# Editing a minibinder against a Burkholderia hydrolase

The target is a haloacid dehalogenase domain hydrolase from Burkholderia, possibly one domain of the full protein. The site spans its N-terminal tail, the strand that follows, and neighboring helices and loops.

Target sequence: MHLTNVSAISFDLDDTLWPFGPSVERAEASLHAWLLAHAPETARVLPTSQALNRLRDEYERLRPDLVGDYRALRIGSIRLALERANEDVTLTERAYDVFYSARNQVEFFDDALPALAWLSARFPLIAVTNGNADLRLTGGGEFFRDTLSARAFGFAKPEPEIFHAAAATLGVRAGNCSTSGTTTTSMSSAR

The starting minibinder, 64 residues long: MASRLLKTLDLADELLSRDDADWDPERNTLTVGPPDSGYVVTVERDDDGRFLHVRARPYRRRRR

Co-folded model of the target and the binder:
């Protein structure tokens, strides 16, 4: 492989480097196990990943203003579950932390980490996500020069914005590298 | 190299070097999907071919 004109490669995260569904299912199982110990009536009413997913979907319909705010939707659905089971809603943040920690314990595809190691030795890599995964917690962060959140850049399908953001990152990372030959805006960043 | 990601990038590199490339000219997009993996890999590029974006999605046939 000789990508002679390529200056950088970006990767989506969920479903690209690891299966998203299984990682969320394991996180929901961890949450359920925690609820069994700390809020057993809530766990009894929501005994499966499907029940947790349906409640999250229901909460999103109740709060359409939160679309795309995955943290707020998950927190809100957990609080709603505790309220409906007449259990202590102050457990919500601890329950969310259990879910979020487990959600970031992803199972990389067998080819993902070897591919990233090979590519990062040859090209600057940029991670792009539409979700809220914390790449550092996954163990994949060492291969990437930067991480871009599509939500933070205000785009939902960020194809052109990804390329513009990558060009800005390379200008900062490469400094005066002339791989593009076009130096329009060099952004000072507080690394 | 047995990598799904590396095979897709290697195919994209080969197609970039050919006049009859199978890129979608409106989207600068190459999609490669081995159904046995359960995932379809997409490579997008900018107009100059300087930046590639790799993503994959579960292969989903329209239900019913």
């Amino acid at each position: 492989m000789h990508l002679t004109n390529v200056s950088a490669i970006s990767f989506d995260l969920d479903d690209t480097l690891w299966p998203f569904g299984p990682s969320v299912e394991r996180a929901e199982a961890s949450l359920h196990a925690w609820l069994l110990a700390h809020a057993p009536e809530t766990a009894r009413v929501l005994p499966t990943s499907q029940a947790l997913n349906r409640l999250r979907d229901e909460y999103e319909r109740l709060r359409p203003d939160l679309v795309g705010d995955y943290r707020a939707l998950r927190i809100g659905s957990i609080r709603l579950a505790l309220e409906r089971a007449n259990e202590d809603v102050t457990l919500t943040e601890r329950a969310y932390d259990v879910f979020y920690s487990a959600r970031n314990q992803v199972e990389f595809f067998d080819d993902a980490l070897p591919a990233l190691a090979w590519l990062s030795a040859r090209f600057p890599l940029i991670a792009v996500t539409n979700g809220n995964a914390d790449l550092r917690l996954t163990g994949g962060g060492e291969f990437f020069r930067d991480t871009l959140s599509a939500r933070a850049f205000g785009f939902a399908k960020p194809e052109p914005e990804i390329f513009h953001a990558a060009a800005a990152t390379l200008g900062v990372r490469a400094g005066n590298c002339s791989t593009s030959g076009t130096t329009t805006t060099s952004m000072s960043s507080a690394r | 190299m047995a990598s799904r990601l590396l095979k897709t990038l290697d195919l994209a590199d080969e197609l970039l070097s050919r006049d009859d490339a199978d890129w979608d000219p409106e989207r600068n997009t190459l999609t490669v999907g081995p159904p046995d993996s359960g995932y379809v890999v997409t490579v997008e590029r900018d107009d100059d071919g300087r930046f590639l974006h790799v993503r994959a999605r579960p292969y989903r046939r329209r239900r019913r």

Every structure and outcome here comes from prediction, and none has been measured in the lab.

At the start, the binder's third strand pairs with target residues S7 to D12, while its first helix lies against the target's tail, A115 and L119. Each mutant is built on the best design so far, the incumbent, and compared with it. Edits always refer to binder residues.

## D10N and R45Q

What happens when two charged side chains become amides? The modelled interaction gets weaker. Binder D10, in the first helix, rested against target M1, whereas N10 only grazes target L3. Q45, in the second strand, picks up M1, but binder L9 loses it and binder D13 loses its hydrogen bond to the target's H2 backbone. A looser hold on the tail may be the cost.

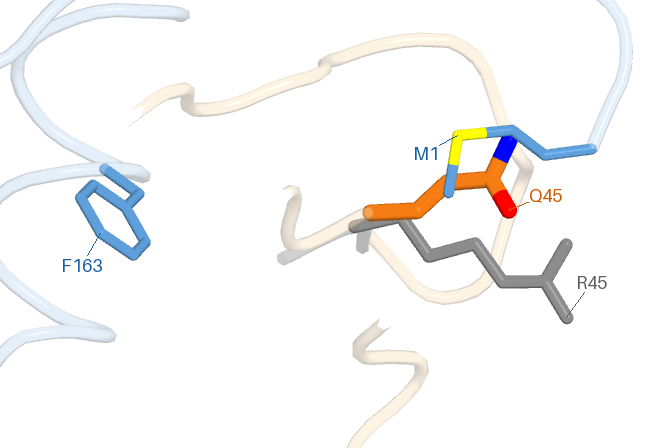
R45Q near target M1 and F163, with the old side chain gray, the new one orange and target residues blue. Each close-up shows one of several predicted models, with close polar atoms joined by dashes; the description keeps to bonds found in a majority of the models.

## H53V and P58Y

How do valine in the pairing strand and tyrosine just beyond it fare? The pair is predicted to be harmful, and the binder docks differently. Binder H53 hydrogen-bonded to target S10 and nestled among F11, D12, V128, I162 and F163. V53 merely brushes target A8, probably lacking histidine's reach and polar atoms. Binder Y58 finds target T16, but the starting design remains the incumbent.

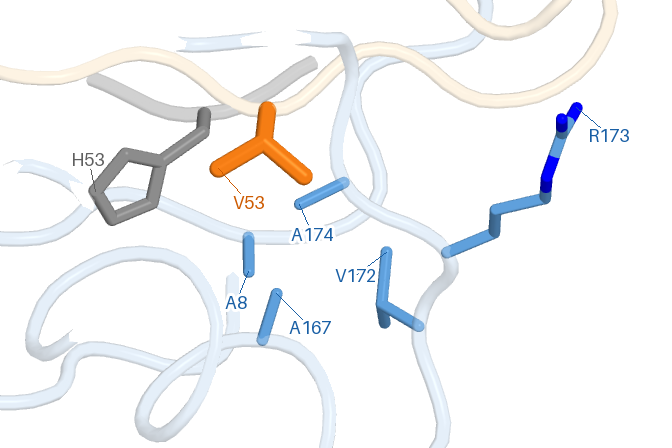
H53V with target A8, A167 and V172 to A174, the old binder overlaid on the new pose.

## E44F and A56S

What about an aromatic ring in the second strand and a hydroxyl in the third? The modelled interaction gets stronger, with a shift in pose. Binder E44 sat close to target E159, acid against acid. F44 removes that likely repulsion and lies against target E159, P160 and F163. Binder S56 keeps the backbone hydrogen bond to target T16 and adds a bond to the D15 backbone. Either edit could be responsible, and both enter the new incumbent.

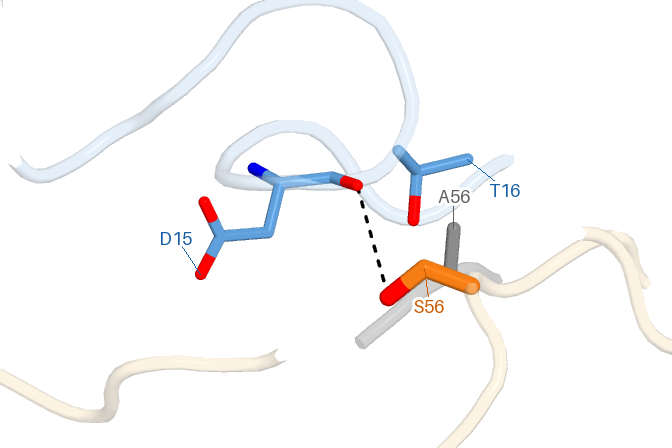
A56S beside target D15 and T16.

## L5F and R55S

Can the helix take a larger side chain while the pairing strand takes a smaller one? The combination is predicted to be very harmful. Binder F5 keeps leucine's contacts with target F11 and A115 and also touches T16, D111 and A112. S55, like the arginine, touches target D12. However, the pose shifts and binder L9 and D13 lose contacts with the target's tail. The ring may push the helix out of place, or the arginine's charge may be missed beside D12.

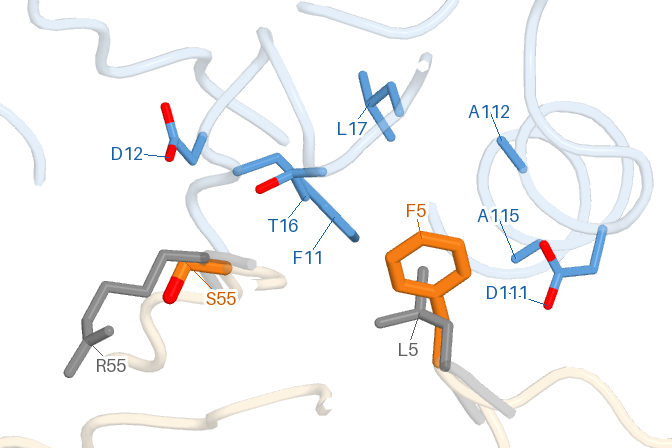
L5F and R55S among target F11, D12, T16, L17, D111, A112 and A115.

## R27Y and Y39R

What if an arginine and a tyrosine trade places? The modelled interaction gets much weaker. Binder loop residue 27 gives up a salt bridge with target E159 and touches K157. In the second strand, R39 leaves target T16 for F109 and a salt bridge with D111. The pose moves and binder H53 loses a hydrogen bond to target D12, so the new charge pair may come at the expense of the strand's fit.

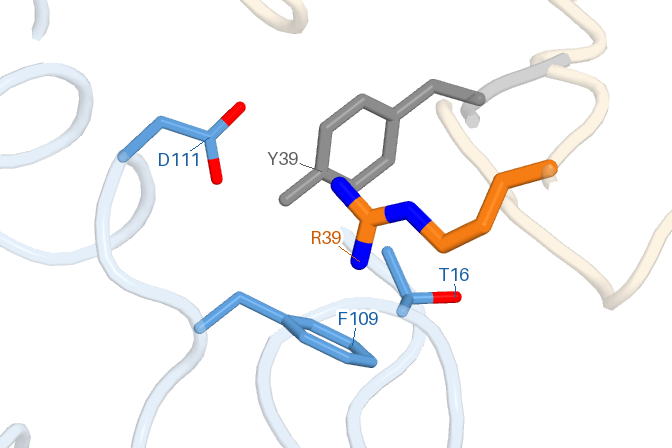
Y39R with target T16, F109 and D111, the old binder overlaid on the new pose.

## S3T and D48Y

Do larger side chains in the binder's loops matter? These are predicted to be harmless, though no improvement. Both original residues only skimmed the target. T3 now rests on target D111 and Y48 on target R173, contacts that seem too peripheral to count. The incumbent stays.

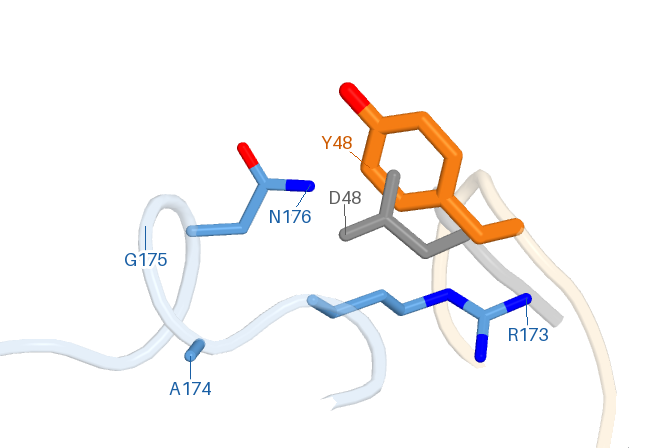
D48Y near target R173, A174, G175 and N176.

## V54A and R61A

What do two alanines do? They are predicted to be very harmful, leaving no reliable pose. Binder V54 paired its backbone with target S10 and D12 and set its side chain against F11, while R61 had no stable contact. That makes V54A the likelier cause, since alanine covers less surface and favors strands less than valine does.

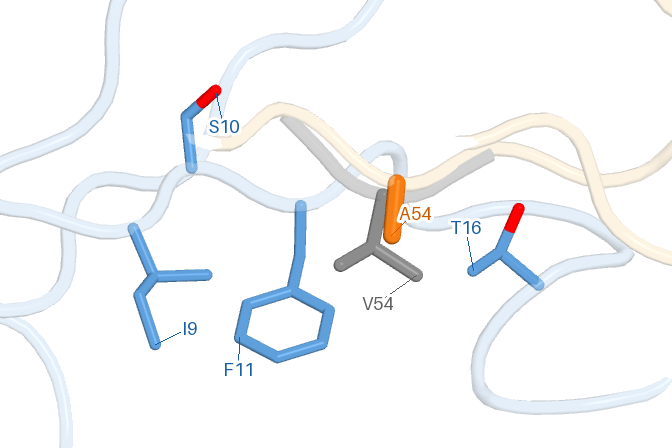
V54A beside target I9, S10, F11 and T16.

## F51Y and V54I

How does the pairing strand respond to slightly bigger side chains? The modelled interaction is essentially unchanged, and neither edit is kept. Binder Y51 stays against target S7, A8, F163 and A167, though it loses A166. I54 preserves valine's backbone bonds and its contact with target F11, as might be expected of another branched, nonpolar residue.

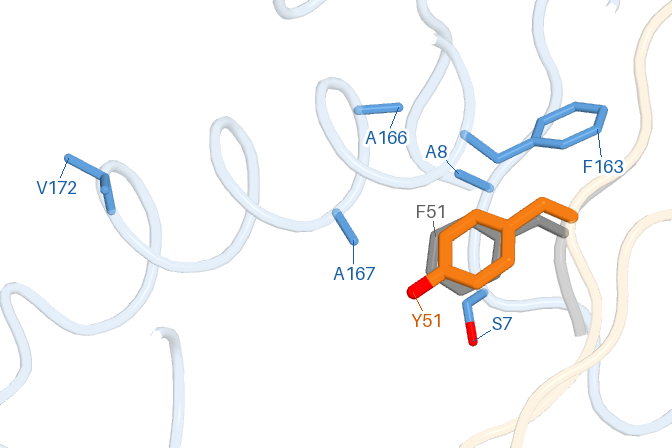
F51Y among target S7, A8, F163, A166, A167 and V172.

## L9W and R63Q

What about tryptophan in the helix and glutamine near the C-terminus? The modelled interaction weakens sharply. Binder L9 touched both target M1 and L119, but W9 keeps only L119. The pose shifts, with binder L6 losing L119 and binder D10 losing M1. Position 63 had no stable contact and now just grazes the target, so the tryptophan's bulk is the more plausible cause.

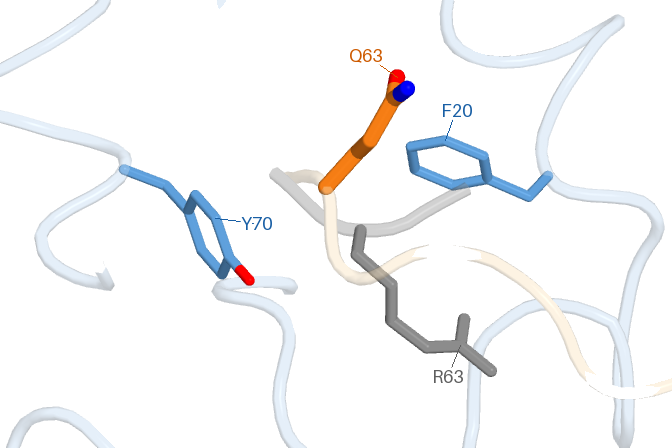
R63Q with target F20 and Y70, the old binder overlaid on the new pose.

## R27T and R50Y

What follows when two arginines give way to neutral residues? The change is predicted to be helpful. At the start of the pairing strand, binder Y50 loses arginine's hydrogen bond to the target's T4 backbone. It keeps the backbone pairing with N5 and S7 and now lies against N5 as well as V6. Binder T27 has no lasting contact, so the salt bridge to target E159 appears dispensable. Tyrosine's flat ring and liking for strands may explain the gain, though neither edit is tested alone. This mutant becomes the incumbent.

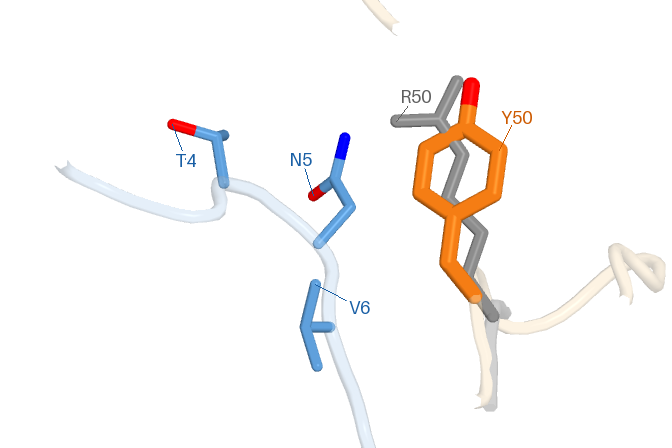
R50Y alongside target T4, N5 and V6.

## R4Y and F44L

What if the helix gains a ring and the second strand loses one? This is predicted to be very harmful. Binder Y4 keeps the backbone hydrogen bond to target D111, and L44 still touches target F163, adding H164. Elsewhere, binder D10 loses a hydrogen bond to target M1, and binder H53 loses contact with target I162. These modest changes do not readily explain so large a drop.

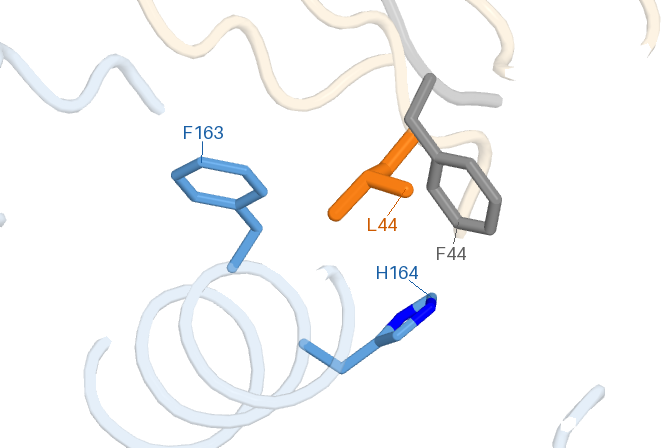
F44L near target F163 and H164.

## F44Y and R64N

Does a hydroxyl on ring 44, with asparagine at the C-terminus, make a difference? The modelled interaction holds steady, and the incumbent stays. Binder Y44 lies on target F163 just as phenylalanine did, consistent with the ring being the useful part. Binder N64 keeps the contact with target Y70 and the backbone hydrogen bond to target R56.

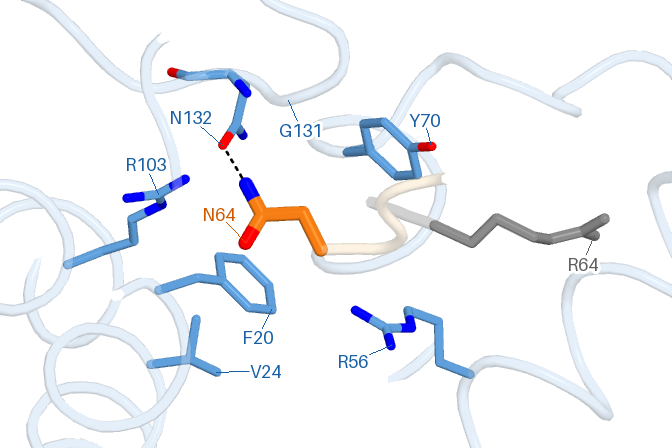
R64N with target residues including F20, R56 and Y70, the old binder overlaid on the new pose.

## D48G and R60W

How do glycine and tryptophan fare in the binder's loops? They are predicted to be harmless, without any gain, and are not kept. Position 48 only skims the target before and after. R60 formed a salt bridge with target D15, whereas W60 makes no stable contact, suggesting that the bridge contributes little.

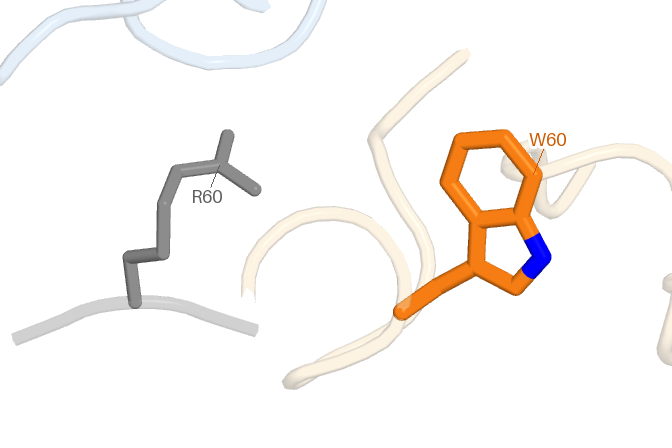
R60W, the old binder overlaid on the new pose, with no target residue close enough to draw.

## S17R and P58E

What comes of adding charges at two positions with no stable contact? The modelled interaction stays about level. From the helix, binder R17 reaches target T4 and hydrogen-bonds to its backbone, while binder D13 loses contact with target M1. E58, in a loop, stays unengaged. The gain and loss on the tail may cancel, and the incumbent stands.

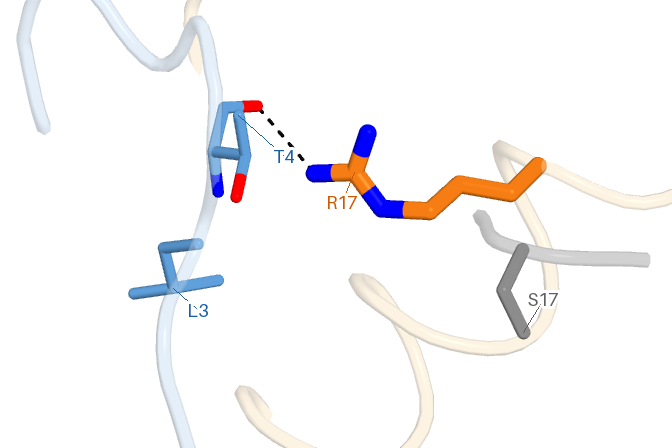
S17R near target L3 and T4.

## D10N and V54N

Can asparagine serve in both the helix and the pairing strand? The pair is predicted to be very harmful, and no dependable pose emerges. Binder D10 had hydrogen-bonded to the target's M1 backbone, and V54 had rested on target F11. A polar side chain probably suits that phenylalanine poorly, but D10N also appeared in an earlier weaker mutant and may share the blame.

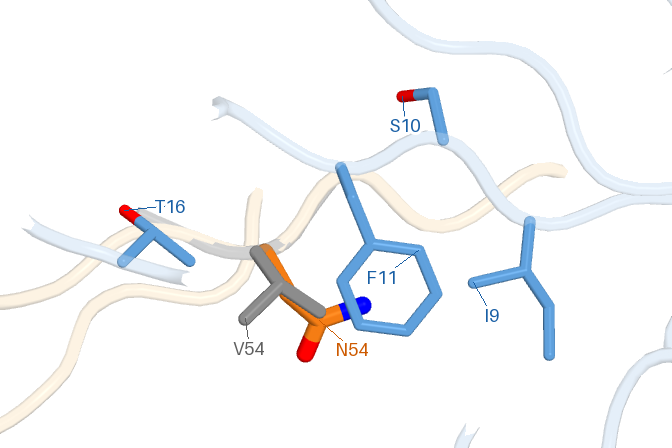
V54N beside target I9, S10, F11 and T16.

## D46W and L52R

What about tryptophan in the second strand and arginine in the third? The modelled interaction gets far weaker, with no trustworthy pose. Binder D46 only grazed target R173. L52, by contrast, lay against target V6 and I9 while pairing its backbone with A8 and S10. A charge in that nonpolar spot is the likelier problem, though the tryptophan cannot be cleared.

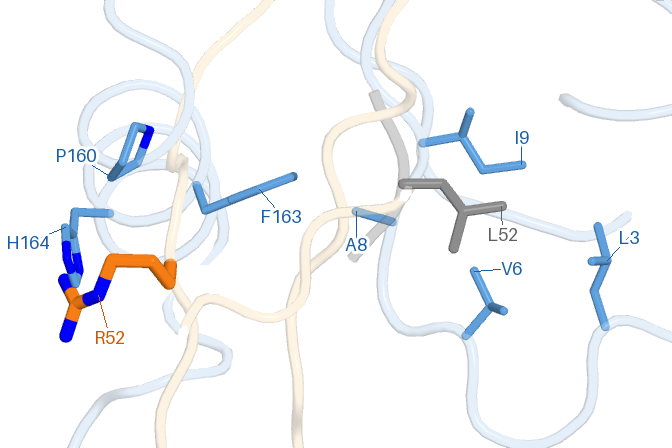
L52R with target residues including V6, A8 and I9, the mutant overlaid on the earlier pose.

## T42I and R60V

Do two branched, nonpolar replacements change anything? They are predicted to be harmless but bring no benefit, so the incumbent stays. Binder position 42, in the second strand, has no stable target contact either way. V60 gives up the salt bridge to target D15, again at no apparent cost.

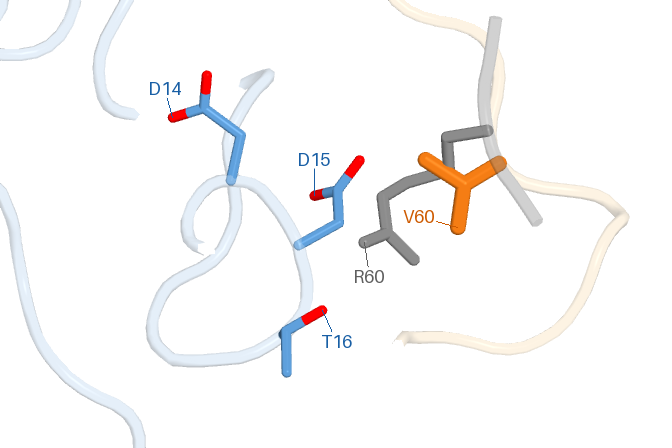
R60V near target D14, D15 and T16.

## L9D and R62M

What happens with an acid in the helix and methionine near the C-terminus? The modelled interaction is much weaker. Binder D9 loses leucine's contacts with target M1 and L119 and only brushes L3. The pose shifts, and binder R4 and L5 lose their backbone hydrogen bonds to target D111. M62 gives up just a glancing touch on target F20, so the charge at position 9 probably unseats the helix.

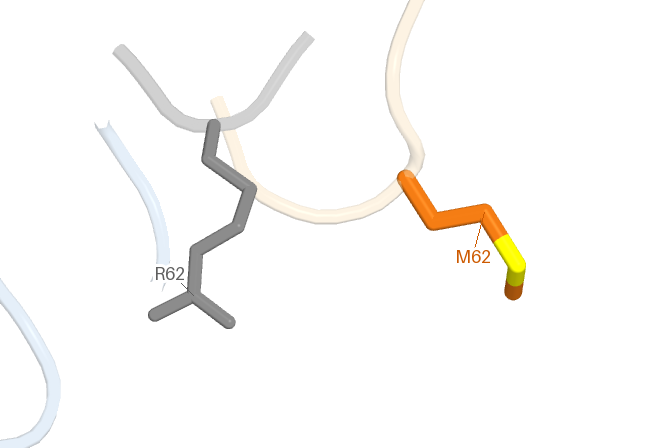
R62M, the old binder overlaid on the new pose, with no target residue close enough to draw.

## What this target wants

The best design carries R27T, E44F, R50Y and A56S. It is predicted to bind far better than the start, with a confidently modelled interface.

Its sequence: MASRLLKTLDLADELLSRDDADWDPETNTLTVGPPDSGYVVTVFRDDDGYFLHVRSRPYRRRRR

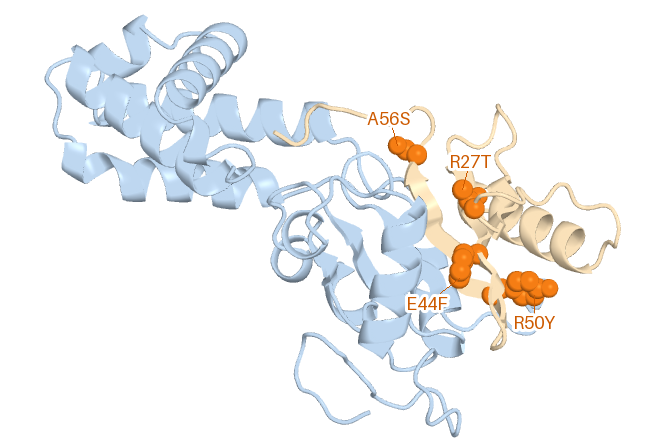
The final complex, with the target pale blue, the binder pale orange and side chains changed from the start shown as orange spheres.

The predictions favor a binder strand, positions 50 to 56, paired along the target from N5 to T16. They favor tyrosine at 50 against target N5 and V6, phenylalanine or tyrosine at 51 against A8 and F163, and leucine at 52 against V6 and I9. Histidine at 53 supplies hydrogen bonds to target S10 and D12, valine or isoleucine at 54 covers F11, and serine at 56 sits by D15 and T16. Next door, an aromatic ring at binder position 44 suits target F163.

In the helix, the predictions favor leucines at binder positions 5, 6 and 9 against target F11, A115, L119 and M1, with binder D10 and D13 holding the target's tail. Binder positions 48 and 60 look tolerant, and the salt bridges from 27 and 60 appear optional.

Since the edits come in pairs, what to avoid is an inference. The predictions disfavor extra bulk at binder positions 5 and 9, charge at 9 or 52, a smaller or polar residue at 54, valine in place of H53, and an acid at 44 beside target E159.